# Reshaping a nanobody interface with a UPF0102 protein

The target was UPF0102 protein G0Q06_04285 from *Oceanipulchritudo coccoides*.

Target sequence: MGVPEFRQSGGLSAFFTESGWGLMENDRQATGEWGERVAERYLRKREGMRFLERRWIHEHGELDLVMRRETVMVFVEVRVRTGEANALAAYQSIGRHKWRVLRRTALAYLRQCRWRPEAVRFDVVGIRRTGAGKFQDLTHWENVGTFGPRFRF

Starting nanobody, numbered sequentially: QVQLQESGGGLVQAGGSLRLSCTVSGRIDSDSDIGWFRQAAGKGREFVAAMDLAEDITYHTDSVKGRFTISKDSAKNTMYLQMNSLKPEDTAVYYCAHMRGSDERLEASNVDNWGQGTQVTVSS

The two are predicted to dock like this:
Amino acid sequence: MGVPEFRQSGGLSAFFTESGWGLMENDRQATGEWGERVAERYLRKREGMRFLERRWIHEHGELDLVMRRETVMVFVEVRVRTGEANALAAYQSIGRHKWRVLRRTALAYLRQCRWRPEAVRFDVVGIRRTGAGKFQDLTHWENVGTFGPRFRF
Amino acid sequence: QVQLQESGGGLVQAGGSLRLSCTVSGRIDSDSDIGWFRQAAGKGREFVAAMDLAEDITYHTDSVKGRFTISKDSAKNTMYLQMNSLKPEDTAVYYCAHMRGSDERLEASNVDNWGQGTQVTVSS
């Protein structure tokens, strides 16, 4: 996945340049990219977080978002659901194996990062959209506890 | 230059509903947020709800989530705030607000343009 380019335009966003929503090459990939943009905007605007990284890949793992709140590094897993599914469905869809992979990938990120945070945590953002692909609501689970109390980095 | 004109405020009994409108004139970049803040007597202006125009994402403060709905009518350049299940604590002057750039926190200090405000009073 390429690095997004900053673009000045006459009022159109990258989202609107994807005309023909049902004709996207990979609807699941486009849904994931949209979900990450929505989550990042929410975390910046409502939670006061600063963006560090998106779609960071290491071996077989991927971090959706890496954010910062003051001295805390926040790894964010983003889940998109369509229709009337409740918020818990997004959170519950993250199984034990996925959490293990996410934790290992986060540790790899920390080894390469120059910044030494005072703490790290995982958050989950679940986003609901309509069948037409429009934003409906968002649920944010803070500090879901994947590192344990003995974790040191 | 961006101008914002609110309407729809008034007096309503607890449990009732009101719909606020904000007509927007002037040029607005697609990465702007348009929304609503409110100011109760003796307090600062606090965030209520907004729409991120780039992605049509809606944001609500916790105390109004599920009760207030923000929407837009692009053909009329109008934003709406549907307020249901109103409580006396919702009494305030409501201001339409325009915030340029999508990377600012939704706080009063980051608002670039304000409307004149419309009074909403909820009696118990």

All structures, and every judgment of whether a change strengthened, weakened or maintained binding, were computed rather than measured.

## CDR3 and its neighbours at the helix end

The first variant changed binder Tyr59 to Leu, Ser102 to Ile and Arg105 to Ile. Tyr59 had rested against target Tyr42, Lys45 and Arg46, Ser102 had grazed Arg44 and Lys45, and Arg105 had covered Gly48. It scored far below the starting baseline. No reliable pose emerged, leaving the cause unclear.

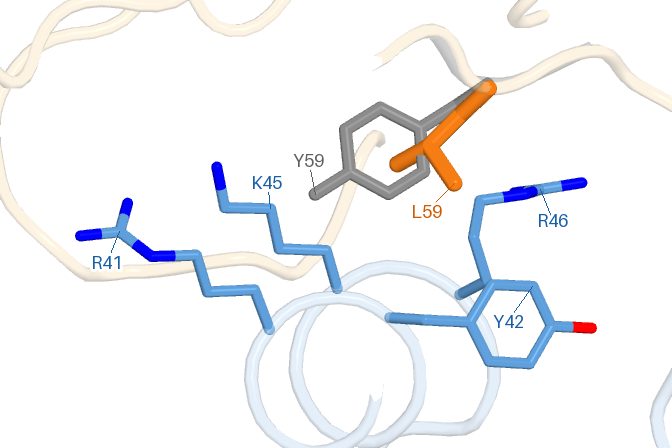
Tyr59 to Leu on the earlier pose, old side chain gray and new orange, with target Tyr42, Lys45 and Arg46 in blue. The close-ups each come from a single predicted structure, whose polar contacts are dashed; some don't hold up in repeat predictions, and the text doesn't count them.

Next came Asp103 to Tyr and Glu104 to Ser, replacing residues that met target Arg44 and brushed Lys45, respectively. This scored above the baseline and replaced it. In a shifted pose, Tyr103 leaned on target Lys45, and backbone hydrogen bonds linked binder Tyr103 and Gly101 to target Arg44, and binder His60 to target Arg46. These may have outweighed a lost bond from binder Lys65 to target Leu138.

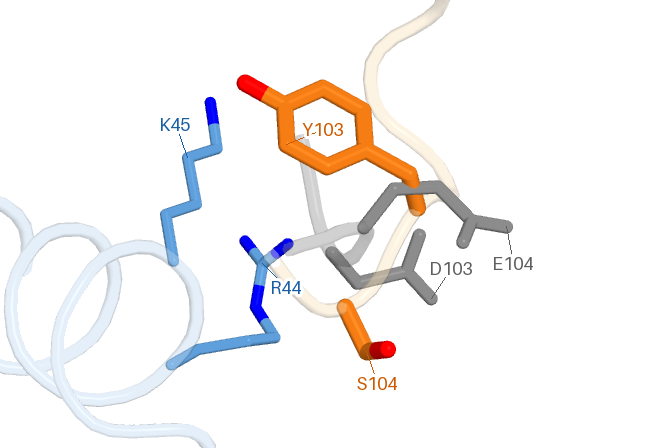
Asp103 to Tyr and Glu104 to Ser beside target Arg44 and Lys45.

Asp31 to Ser was paired with Leu106 to Phe. Asp31 had skimmed target Arg41, while Leu106 lay against Lys45 and Arg46, bonding backbone to backbone with Lys45. The pair scored far below the baseline. Phe106 still touched target Lys45 but lost the bond and the Arg46 contact, suggesting that the ring fitted poorly.

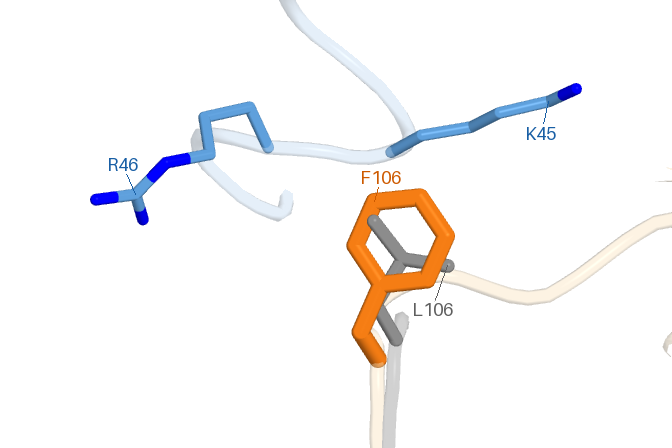
Leu106 to Phe beside target Lys45 and Arg46.

Another variant combined Asp56 to Ala, at the edge of target Phe135, with Tyr59 to Arg and Arg105 to Ser, where the old residues met target Tyr42, Lys45, Arg46 and Gly48. It scored far below the baseline and could not be placed confidently. Arginine at 59 may have been repelled by this basic patch.

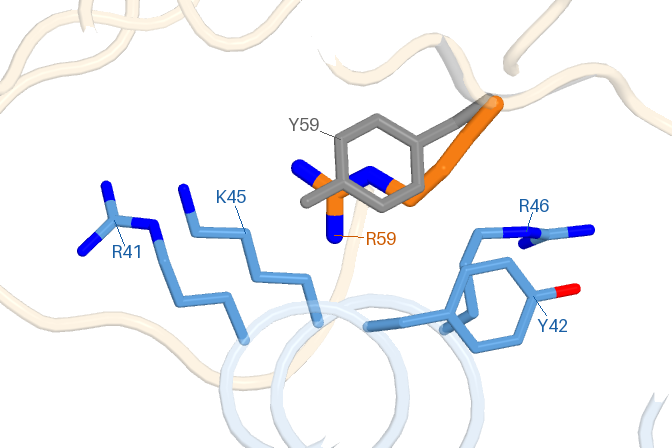
Tyr59 to Arg on the earlier pose, near target Tyr42, Lys45 and Arg46.

Thr58 to Gly and Gly101 to Ala altered a light contact with target Phe135 and a backbone bonding partner of target Arg44. The variant scored far below the baseline, without a settled pose. Both changes altered backbone freedom, which might have disturbed the loops.

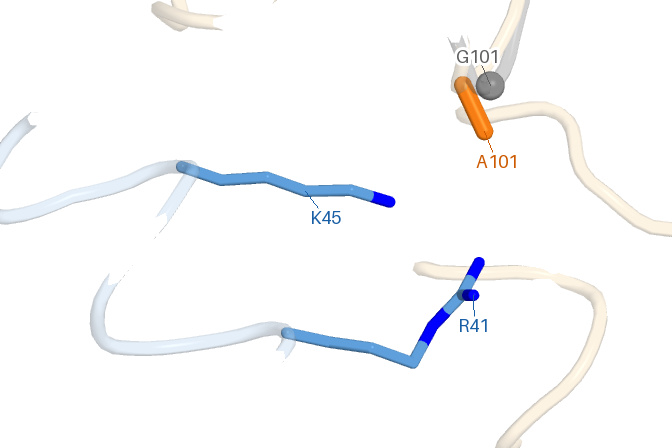
Gly101 to Ala on the earlier pose, near target Arg41 and Lys45.

## The basic helix face and its flanks

Binder Asp52 had formed salt bridges with target Arg41 and Lys45, and binder Leu106 had held the Lys45 backbone. Changing Asp52 to Leu and Leu106 to Ser scored far below the baseline. The pose was uncertain, but lost charge pairing or lost hydrophobic bulk could explain the drop.

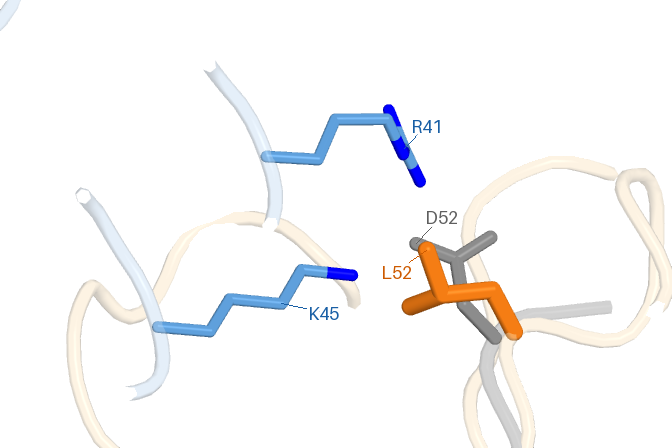
Asp52 to Leu on the earlier pose, near target Arg41 and Lys45.

Ile57 to Leu came with the reversion of Tyr103 to Asp. Ile57 had nestled among target Val38, Arg41 and Phe135, while Tyr103 engaged Arg44 and Lys45. Together they scored far below the baseline. Leu57 kept the same partners and Asp103 formed a salt bridge with target Arg44, but the backbone bonds involving binder His60 and Gly101 disappeared. Regaining the binder Lys65 bond apparently did not compensate.

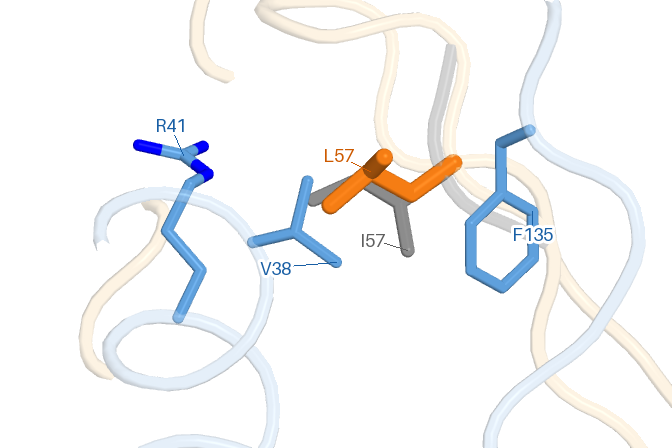
Ile57 to Leu among target Val38, Arg41 and Phe135.

The next changes were Glu55 to Asp, Thr58 to Ala and Ser104 to Arg. Glu55 had formed a salt bridge with target Arg37; the others made only glancing contacts. This scored far below the baseline, with no dependable pose. Shortening the acid or adding positive charge could each have hurt.

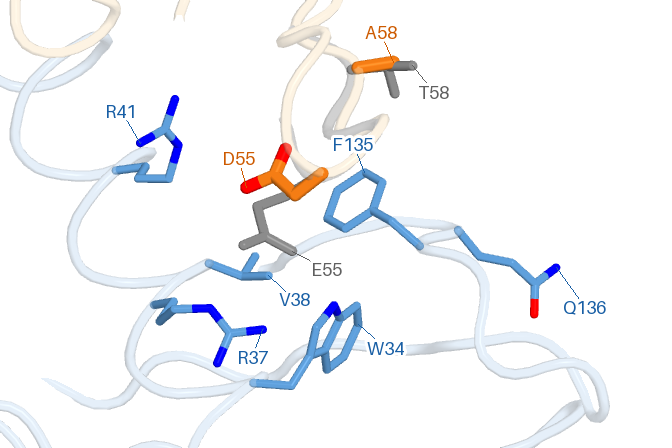
Glu55 to Asp and Thr58 to Ala on the earlier pose, near target Arg37 and Phe135.

Asp33 to Ser and Ile57 to Thr replaced a salt-bridge partner of target Lys45 and the hydrophobic contact with Val38, Arg41 and Phe135. The result scored far below the baseline. No convincing pose formed, perhaps because small polar residues could fill neither role.

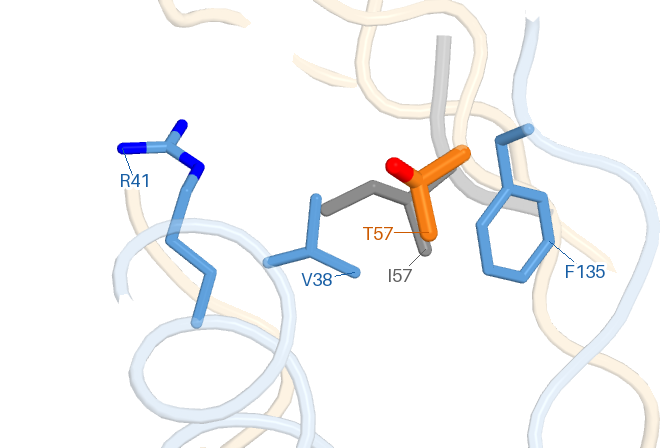
Ile57 to Thr on the earlier pose, near target Val38, Arg41 and Phe135.

Binder Ser104 had brushed target Arg44, Lys45 and Gly48, with binder Arg105 resting on Gly48. Ser104 to Glu with Arg105 to Tyr scored below the baseline. Tyr105 reached target Arg46 and Glu47, but binder His60 lost its bond and binder Tyr103 stopped leaning on target Lys45, probably a poor trade.

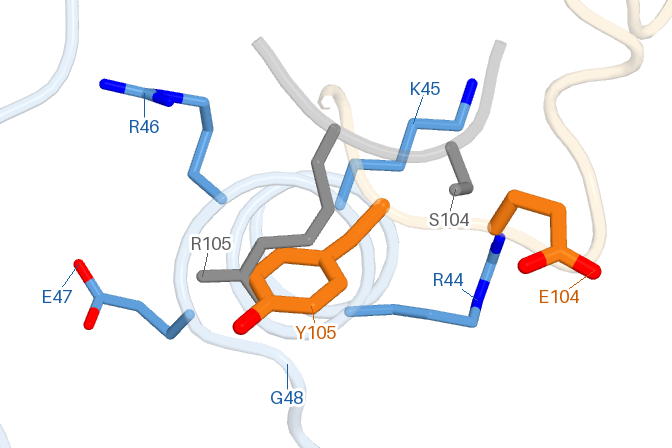
Arg105 to Tyr and Ser104 to Glu beside target Arg44 through Gly48.

Asp52 to Gln, Ile57 to Tyr and Ser104 to Leu involved the salt bridges to target Arg41 and Lys45, the Val38 and Phe135 patch, and a marginal contact near Arg44. This variant scored far below the baseline and lacked a trustworthy pose. Neutralizing position 52 or crowding position 57 were plausible causes.

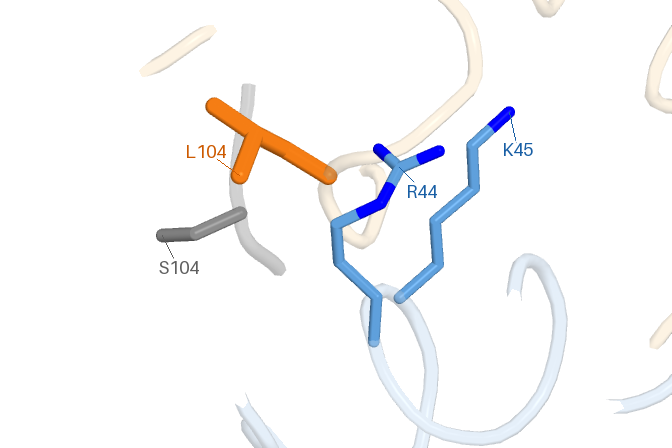
Ser104 to Leu on the earlier pose, near target Arg44 and Lys45.

Asp56 to Val, bordering target Phe135, accompanied Tyr59 to Ile, replacing the ring against target Tyr42, Lys45 and Arg46. The combination scored far below the baseline. Ile59 no longer pressed on target Lys45, binder Ile57 slipped off target Arg41, and binder His60 lost its bond. A branched side chain seemed a poor substitute for a flat ring.

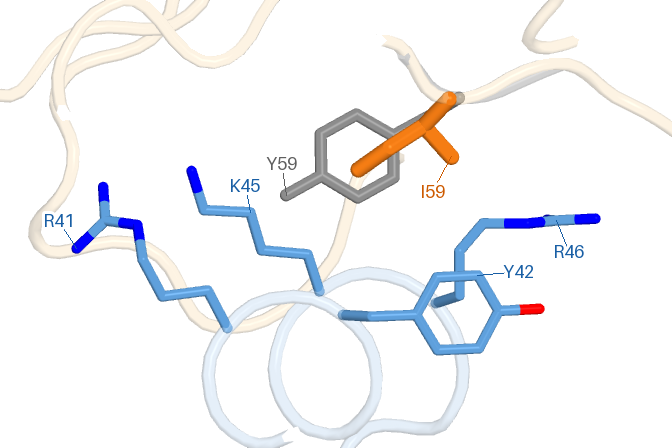
Tyr59 to Ile beside target Tyr42, Lys45 and Arg46.

Ile28 to Thr and Ser104 to Gly changed one residue without a steady partner and another that only skirted target Arg44, Lys45 and Gly48. The variant scored far below the baseline, its pose unresolved. The contacts did not explain this.

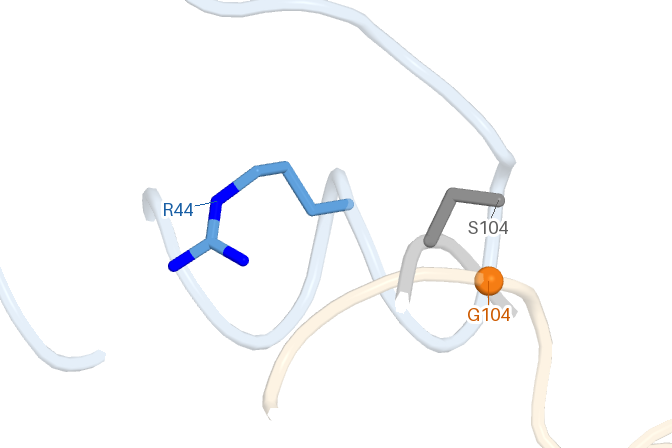
Ser104 to Gly near target Arg44.

## CDR2 along the helix

Glu55 to Tyr, Asp56 to Gly and Tyr103 to Asp came together. Glu55 had paired with target Arg37, Asp56 had grazed Phe135, and Tyr103 had engaged Arg44 and Lys45. Scoring above the baseline, this variant was carried forward. Tyr55 spread across target Trp34, Arg37, Val38 and Arg41. As the pose shifted, binder Asp62 gained a salt bridge to target Arg46, and binder Ser102 took over from Gly101 in bonding to target Arg44. An aromatic ring suits both hydrophobic groups and flat arginine heads, so Tyr55 plausibly helped, though it was never tested alone.

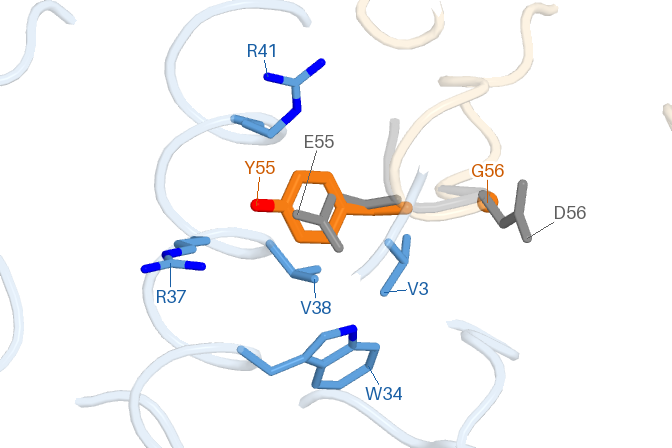
Glu55 to Tyr and Asp56 to Gly beside target Trp34, Arg37, Val38 and Arg41.

On this background, Tyr59 to Leu and Ser102 to Trp replaced the ring against target Tyr42, Lys45 and Arg46 and the new partner of Arg44. They scored far below the baseline, with no clear placement. Every nonaromatic replacement at 59 had fared poorly, although always alongside other changes.

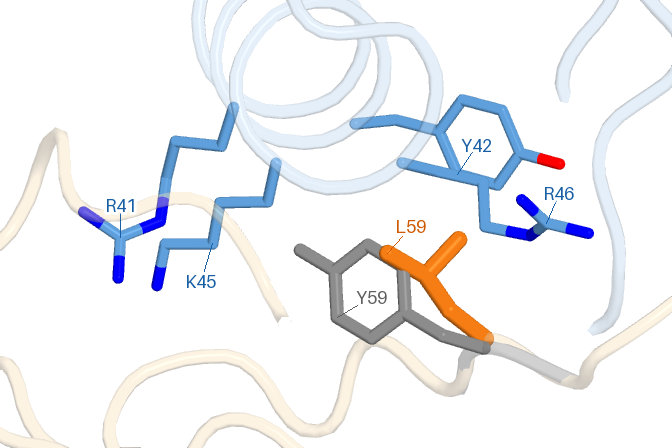
Tyr59 to Leu on the earlier pose, near target Tyr42, Lys45 and Arg46.

Ala54 to Pro and Tyr59 to Phe changed a residue without lasting contacts and that same ring beside target Tyr42. The pair scored above the baseline and became the new one. Phe59 retained the tyrosine's partners, suggesting that the hydroxyl was dispensable. Pro54 met target Met24, and binder Val24, Ile28 and Leu53 settled against target Trp21. Proline may have stiffened CDR2 in a shape favoring this wider interface.

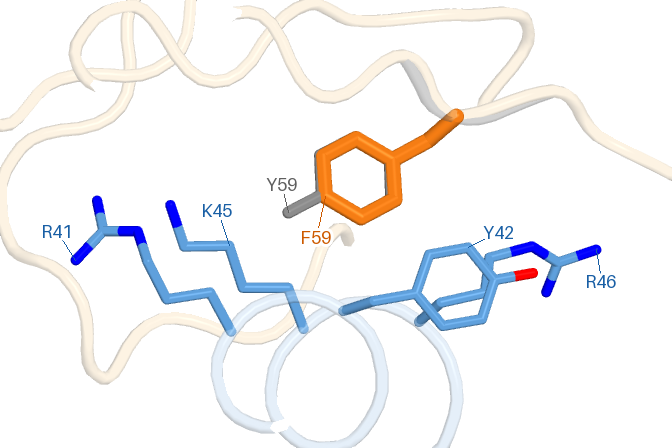
Tyr59 to Phe beside target Tyr42, Lys45 and Arg46.

## CDR1 and the target's N-terminal region

Gly26 to Glu and Asp31 to Phe replaced a faint contact with target Glu18 and a salt bridge to Arg41. The variant scored about level with the baseline and was not kept. Neither new residue found a steady partner, and the recently gained contacts with target Trp21 vanished. A salt bridge from binder Asp103 to target Arg44 may have compensated.

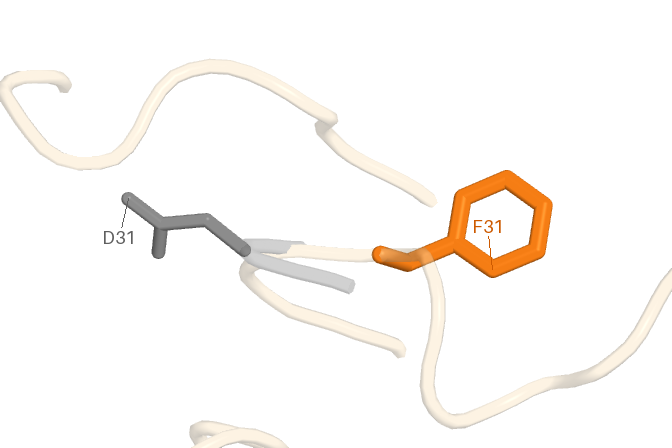
Asp31 to Phe, with no target residue near enough to draw.

Asp29 to Met and Pro54 to Leu changed residues that had brushed target Phe15 and rested on Met24, respectively. This scored below the baseline. Leu54 only grazed target Pro4 and Arg41, while binder Asp31 lost its salt bridge and binder Asn77 its bond to target Glu18. New contacts elsewhere apparently fell short, consistent with a shaping role for proline.

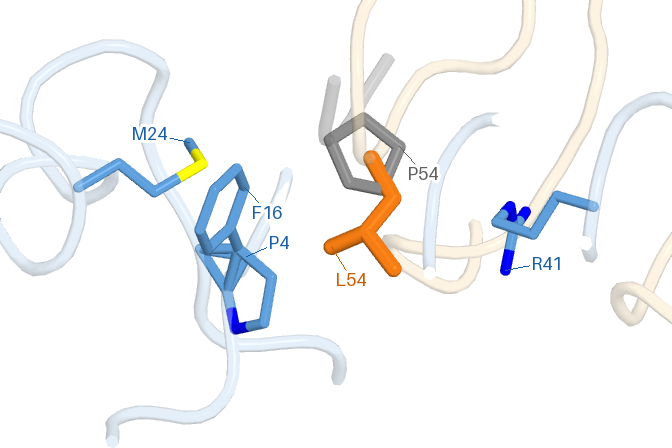
Pro54 to Leu near target Pro4, Phe16, Met24 and Arg41.

## The whole interface

The best design carried Ala54 to Pro, Glu55 to Tyr, Asp56 to Gly, Tyr59 to Phe and Glu104 to Ser. It scored far above the start, with a confidently predicted interface.

Final sequence: QVQLQESGGGLVQAGGSLRLSCTVSGRIDSDSDIGWFRQAAGKGREFVAAMDLPYGITFHTDSVKGRFTISKDSAKNTMYLQMNSLKPEDTAVYYCAHMRGSDSRLEASNVDNWGQGTQVTVSS

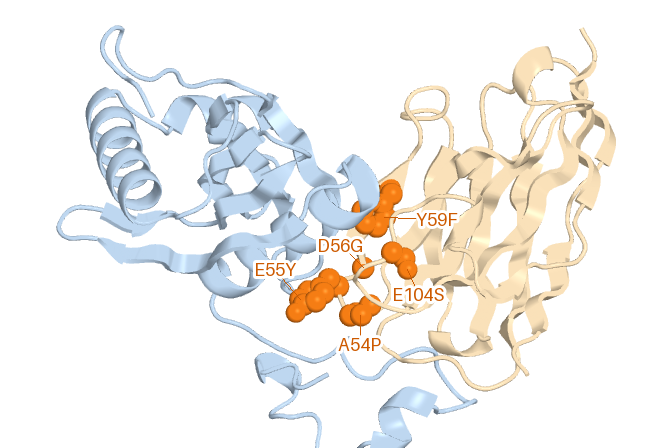
The final complex, target pale blue and binder pale orange, with side chains differing from the start as orange spheres.

The predictions favored a binder that met the target's basic helix with both acids and rings. Binder Asp31, Asp33, Asp52 and Asp62 paired with target Arg41, Lys45 and Arg46, while aromatic side chains at binder positions 55 and 59 flanked the hydrophobic Ile57. Binder Leu106 held the backbone at the helix end. Pro54 and Gly56 accompanied gains in CDR2, and the favored pose gathered binder Val24, Ile28, Leu53 and other framework residues around target Trp21.

The predictions disfavored variants that removed the ring at binder position 59, neutralized 33 or 52, replaced Ile57 or Leu106, or added arginine near the basic helix. Because changes always came in groups, each of these preferences remained an inference.